Interviewer: What surface of the target does the binder cover?

Designer: The target is a TusA-related sulfurtransferase from Betaproteobacteria. The binder, an 89-residue helical minibinder, lies across two of its helices and an adjoining loop, a surface mixing nonpolar patches with polar and positively charged side chains. All structures and binding effects here are computed, not measured.

Interviewer: The target sequence is: MKTLDVCGLSCPEPVVRTQAALKALPAGESLAVLADTATARDNILRTATQAGCRVRADNDGDAFRIVLTKA

The starting binder is: SLERRFRRIMEELARRHPDQREMAGLVLRYAEELRRESEEAFRELLEVFVDEAREVRGAEGEPETPARNFMLDLGDAIDRLREEVERAR

Modelled complex:
Amino acid sequence: MKTLDVCGLSCPEPVVRTQAALKALPAGESLAVLADTATARDNILRTATQAGCRVRADNDGDAFRIVLTKA
Amino acid sequence: SLERRFRRIMEELARRHPDQREMAGLVLRYAEELRRESEEAFRELLEVFVDEAREVRGAEGEPETPARNFMLDLGDAIDRLREEVERAR
């Protein structure tokens, strides 16, 4: 599973980079995204859900770990 | 068309924010690719950008940075685009 680290990045970069990584992801595979704000987490979840991904998020220390599975 | 207007907006933002030209290019490329796959996903992405800009604007005391200025202008441009579409109905 590939991991994308968007911690420390200002909007809209976390969402944009996540969308770019999802484009490259083969169908049925998963992407982990590390984000350091609740806003980035929530907006990554929103855009990935609308794009058809199955999504979940967990705390990972001081950050959030988001797992996106491409349909 | 909305796609042509969005492209024009992003090209203008790249001219106004030369230090954010790469980010403007990424936004344009991935929004257009997303639109080709799903109009609904494209519209949700734009709504996210507007929401992010509102949060940036509401964060008092934050230092002015090239990224902050770009995001504020992006949000304003998308809001104006949405208003123009509504008036044209």

Each variant is compared with the parent, the best design so far. What happens with p.Glu44Ser and p.Val48Tyr together?

Designer: Both sit in binder helix 3. Glu44 forms a salt bridge with target Arg46 and touches Gln50, while Val48 rests against target Asn43, Arg46 and Thr47. Computed binding goes down sharply, and no reliable complex emerges. Tyrosine may be too bulky there, but the two edits cannot be separated.

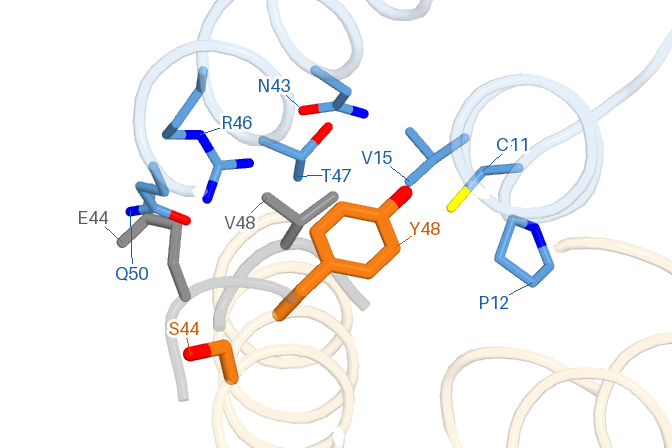
The p.Glu44Ser and p.Val48Tyr edits near target Asn43, Arg46, Thr47 and Gln50, with old side chains gray, new ones orange and target residues blue. Here and below, any dashes link polar atoms that lie close in one sampled model; the description keeps to bonds found in a majority of the models.

Interviewer: What about p.Glu33Thr?

Designer: Glu33, in binder helix 2, only grazes target Lys23. The edit is predicted to weaken binding. Threonine does pack against the lysine, but it gives up a complementary charge and suits helices less well, either of which could outweigh that contact.

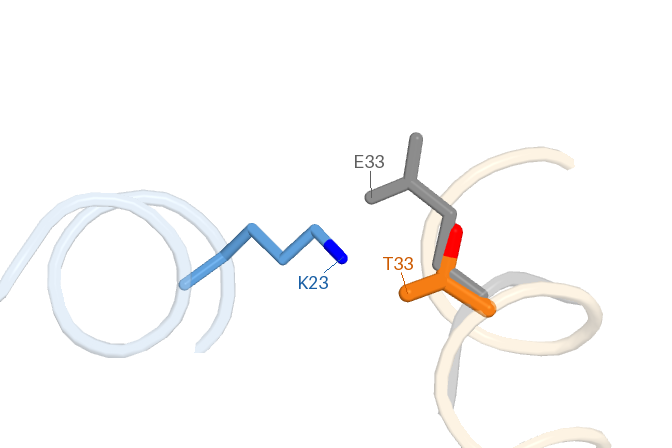
The p.Glu33Thr edit beside target Lys23.

Interviewer: And p.Glu40His?

Designer: Glu40, in binder helix 3, brushes target Gln50. Predicted binding is weaker, even though histidine makes a hydrogen bond to that glutamine. The contacts don't explain the loss, though the negative charge may be useful.

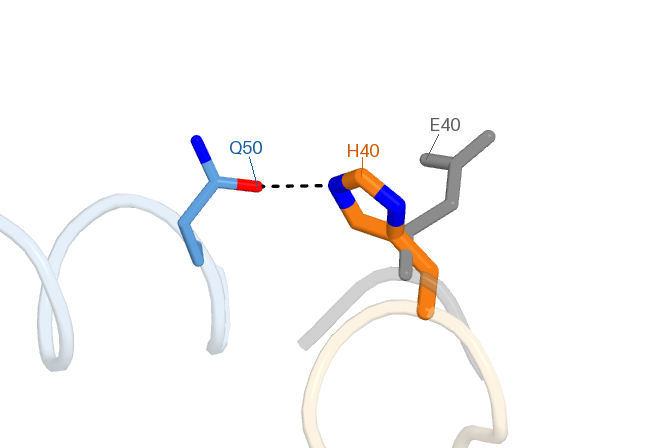
The p.Glu40His edit beside target Gln50.

Interviewer: How do p.Glu44Asp and p.Phe49His fare as a pair?

Designer: Binder Glu44 pairs with target Arg46 and touches Gln50; Phe49, also in helix 3, covers target Pro12 and Val16. Computed binding goes down. Asp44 keeps Gln50 but loses the salt bridge, and His49 only skims Pro12, Val15 and Val16. Binder Glu52 loses its hydrogen bond to target Asn43, although binder Tyr30, Glu47 and Val48 gain contacts. A polar ring probably suits that nonpolar patch poorly, but either edit could be responsible.

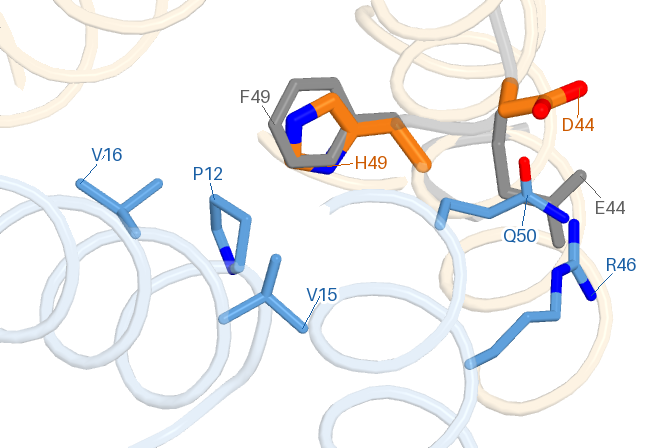
The p.Glu44Asp and p.Phe49His edits with target Pro12, Val15, Val16, Arg46 and Gln50.

Interviewer: What does p.Glu37Pro do?

Designer: Glu37, in binder helix 2, makes a salt bridge with target Lys23. Predicted binding is far weaker, with no dependable placement of the binder. Proline removes the charge and cannot donate a backbone hydrogen bond, so it may also distort the helix.

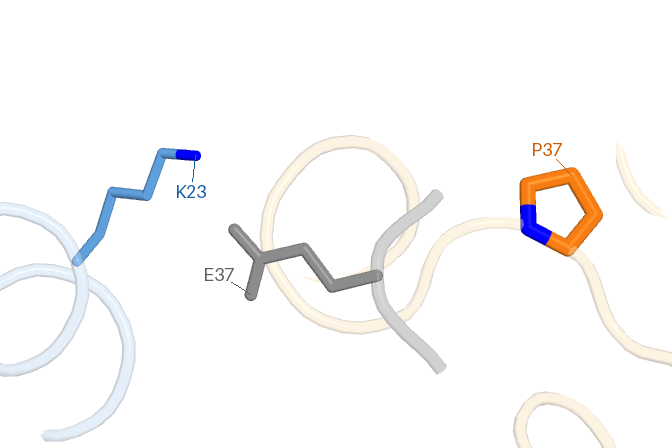
The p.Glu37Pro edit near target Lys23, with the variant laid onto the parent's pose.

Interviewer: Back at binder position 40, what about p.Glu40Asp?

Designer: The parent's glutamate makes only glancing contact with target Gln50. Computed binding is essentially unchanged, and Glu40 stays. Aspartate touches Gln50 just as lightly. Taken with histidine, this suggests that charge matters more here than reach.

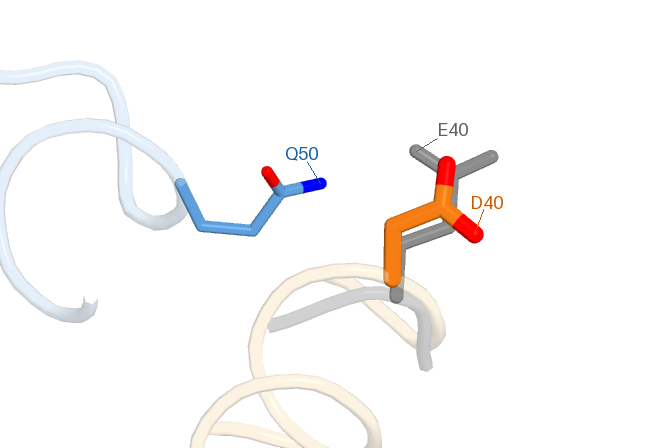
The p.Glu40Asp edit beside target Gln50.

Interviewer: And p.Glu55Val?

Designer: Glu55, in binder helix 3, lies against target Thr39 and hydrogen-bonds to it. The edit is predicted to weaken binding greatly, leaving the complex uncertain. Valine is short and cannot make that side-chain bond, so a polar anchor is probably lost.

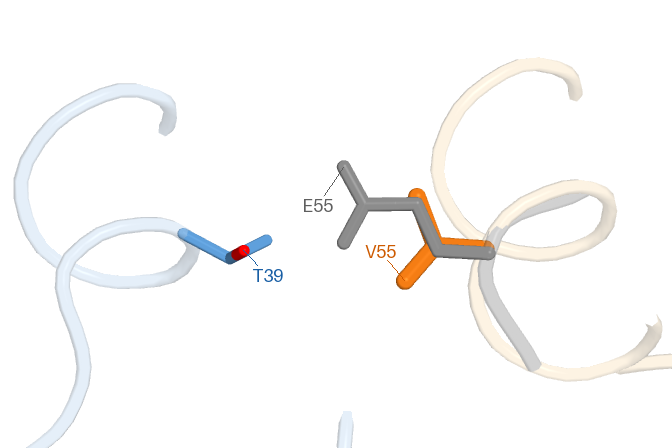
The p.Glu55Val edit near target Thr39, with the variant laid onto the parent's pose.

Interviewer: What comes of p.Tyr30Phe?

Designer: Tyr30, in binder helix 2, leans on target Ala20. Computed binding goes down. Without its hydroxyl, the ring packs against target Gln19 instead. A wholly nonpolar ring may sit poorly by that polar side chain, though the shift alone doesn't establish a cause.

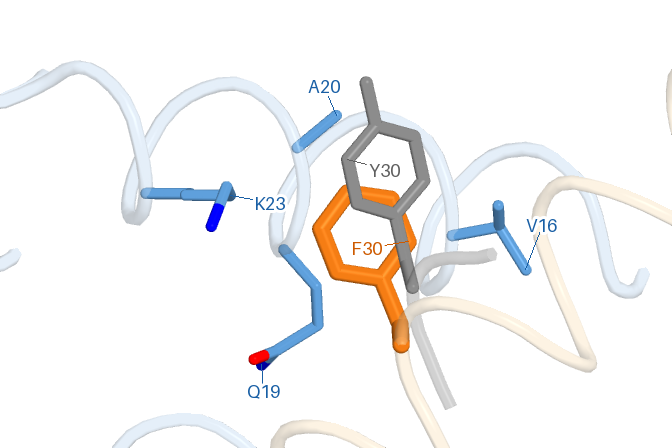
The p.Tyr30Phe edit among target Val16, Gln19, Ala20 and Lys23.

Interviewer: How about p.Val48Trp?

Designer: Binder Val48 nestles among target Asn43, Arg46 and Thr47. Predicted binding is much weaker, and no trustworthy pose is found. As the only edit, tryptophan takes the blame. The likely reason is too little room for a large ring, which would also fit the tyrosine variant.

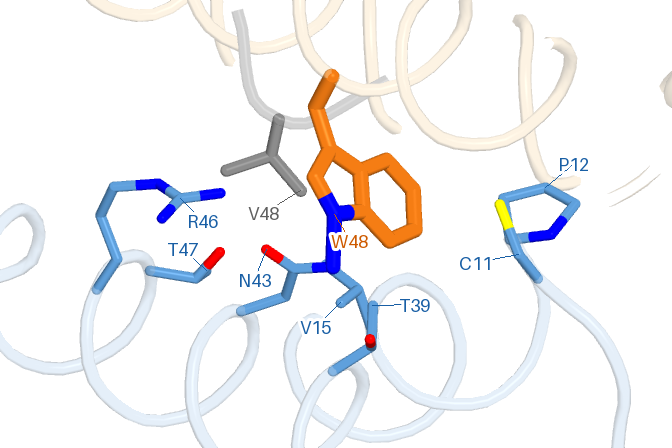
The p.Val48Trp edit with surrounding target residues, including Val15, Asn43, Arg46 and Thr47.

Interviewer: What happens with p.Glu44Met plus p.Met71Leu?

Designer: Binder Glu44 has its salt bridge to target Arg46 and its Gln50 contact. Met71, in helix 4, covers target Cys11 and Pro12. Computed binding goes up, and this variant becomes the parent. Met44 lies along Arg46, Thr47 and Gln50, Leu71 keeps the loop contacts, and binder Val48 no longer packs on Arg46. Methionine plausibly buries the carbon-rich parts of those polar side chains, but neither edit can be credited alone. Evidently this salt bridge is dispensable.

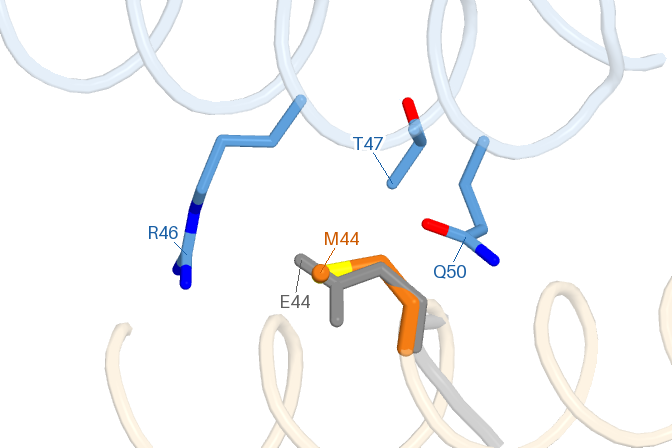
The p.Glu44Met edit against target Arg46, Thr47 and Gln50.

Interviewer: On that parent, what does p.Glu52Arg do?

Designer: Glu52, in binder helix 3, touches target Cys11 and hydrogen-bonds to Asn43. Computed binding goes down steeply, without a credible docked arrangement. Arginine is longer, oppositely charged and a donor rather than an acceptor, so it probably cannot fill glutamate's role.

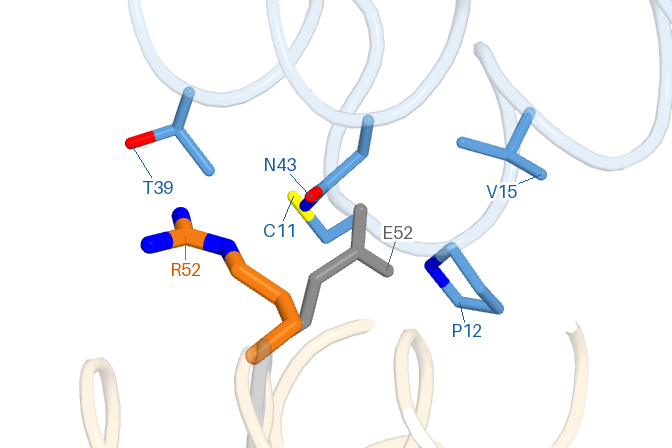
The p.Glu52Arg edit near target Cys11, Pro12 and Asn43, with the variant laid onto the parent's pose.

Interviewer: And p.Val48Trp combined with p.Asp51Gln?

Designer: Binder Val48 now contacts target Asn43 and Thr47, while Asp51, in the same helix, forms a salt bridge with Arg46. The pair is predicted to weaken binding severely, and the binder's position is unresolved. Tryptophan alone did as much in the earlier parent, so this says little about glutamine.

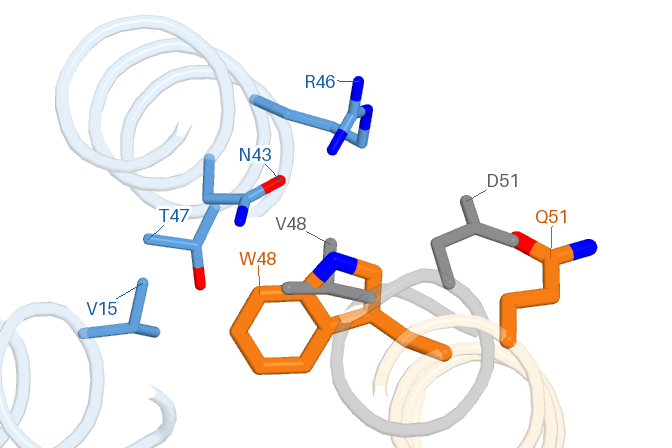
The p.Val48Trp and p.Asp51Gln edits with target Val15, Asn43, Arg46 and Thr47.

Interviewer: What about p.Ala31Gly?

Designer: Ala31, in binder helix 2, has no consistent contact with the target. Predicted binding is stronger, so the edit is carried forward. Glycine makes no steady contact either, but binder Ala41 now reaches target Ala51, and binder Val48 reaches target Val15. Removing the methyl group may let the helices settle differently, an indirect and uncertain explanation.

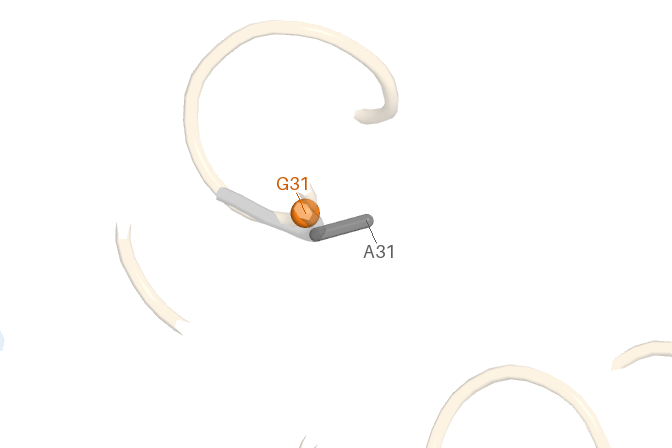
The p.Ala31Gly edit, with no target residue close enough to be drawn.

Interviewer: Next door, how does p.Tyr30Ala fare?

Designer: In this parent, binder Tyr30 lies against target Ala20 and Lys23. Computed binding goes up, giving a new parent. Alanine only just reaches target Gln19, and contacts disappear between binder Ala41 and target Ala51, and between binder Phe70 and target Pro12. Fewer contacts don't explain a gain. Since phenylalanine did not help, perhaps a ring here is awkward to accommodate, while alanine fits easily and favors the helix.

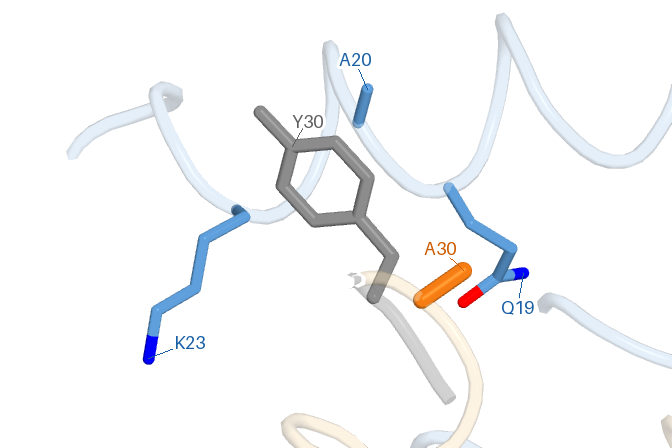
The p.Tyr30Ala edit near target Gln19, Ala20 and Lys23.

Interviewer: And p.Leu74Phe?

Designer: Leu74, in binder helix 4, lightly touches target Pro12. Predicted binding is far weaker. Phenylalanine gets no better hold on the proline, and helix 3 loses contacts: Glu40 with target Gln50, Val48 with target Val15, and Glu47's salt bridge with target Arg46. The larger ring may disturb how the binder's helices pack together.

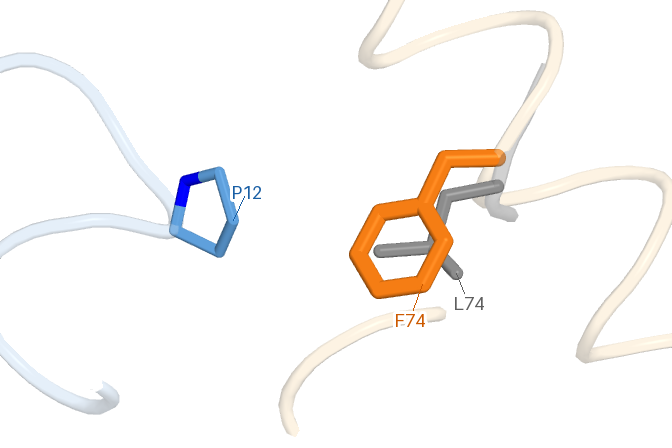
The p.Leu74Phe edit beside target Pro12.

Interviewer: What does p.Asp51Asn do?

Designer: Binder Asp51 pairs with target Arg46. The edit is predicted to weaken binding. Asparagine holds no steady target contact, binder Glu47 also loses its bridge to Arg46, and binder Val48 and Glu55 lose packing on target Val15 and Thr39, respectively. Because asparagine has nearly the same shape, the missing charge is the likely cause.

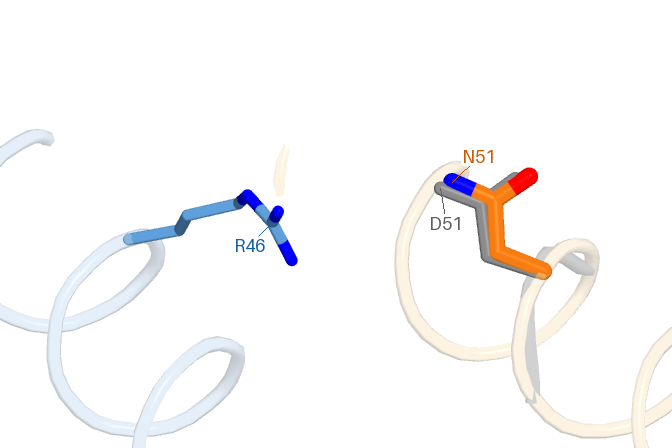
The p.Asp51Asn edit beside target Arg46.

Interviewer: How about p.Leu26Ala with p.Ala41Leu?

Designer: Leu26, in binder helix 2, grazes target Val16, and Ala41, in helix 3, sits against target Gln50. Computed binding goes down. Ala26 still grazes Val16, Leu41 adds target Ala51, and binder Phe70 regains Pro12. However, binder Glu37 and Glu47 lose their salt bridges to target Lys23 and Arg46, and binder Glu40 loses its packing on Gln50. Leucine may push that edge away, though the edit at 26 could contribute.

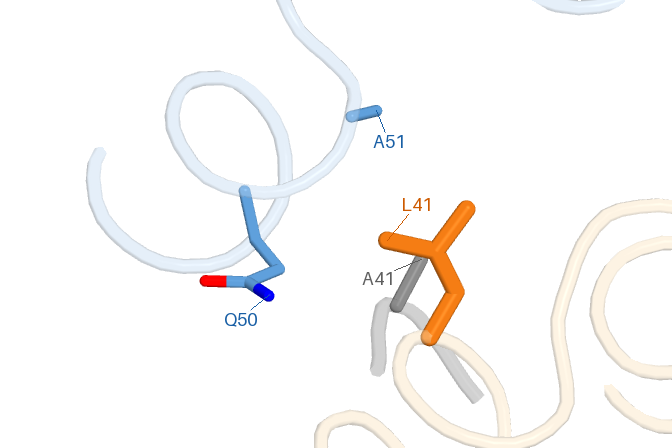
The p.Ala41Leu edit beside target Gln50 and Ala51.

Interviewer: Which design comes out best overall?

Designer: The one carrying p.Tyr30Ala, p.Ala31Gly, p.Glu44Met and p.Met71Leu. Its predicted binding is much stronger than the starting binder's, and its interface is modelled with confidence.

Its sequence is: SLERRFRRIMEELARRHPDQREMAGLVLRAGEELRRESEEAFRMLLEVFVDEAREVRGAEGEPETPARNFLLDLGDAIDRLREEVERAR

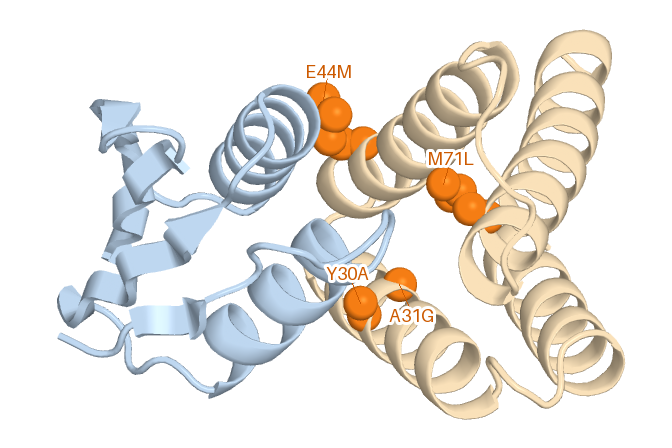
The whole final complex, with the target pale blue, the binder pale orange and side chains that differ from the start as orange spheres.

Interviewer: So what does this target want from a binder?

Designer: The predictions favor a snug nonpolar center, carried mostly by binder helix 3. Compact Val48 fits among target Val15, Asn43 and Thr47, and Phe49 covers target Pro12 and Val16. Binder Met44 along target Arg46, Thr47 and Gln50, and Leu71 over target Cys11 and Pro12, are favored as a pair.

Around that center, they favor acidic side chains: binder Glu37 for target Lys23, Glu47 and Asp51 for target Arg46, Glu52 for target Asn43, and Glu55 for target Thr39. Binder position 33 prefers glutamate to threonine, and 40 accepts either acid. Small residues suit binder positions 30 and 31.

The predictions argue against large rings at binder positions 48 and 74, proline at 37, and giving up the acids at 51, 52 or 55. An added contact is not enough on its own, particularly when the surrounding salt bridges are lost.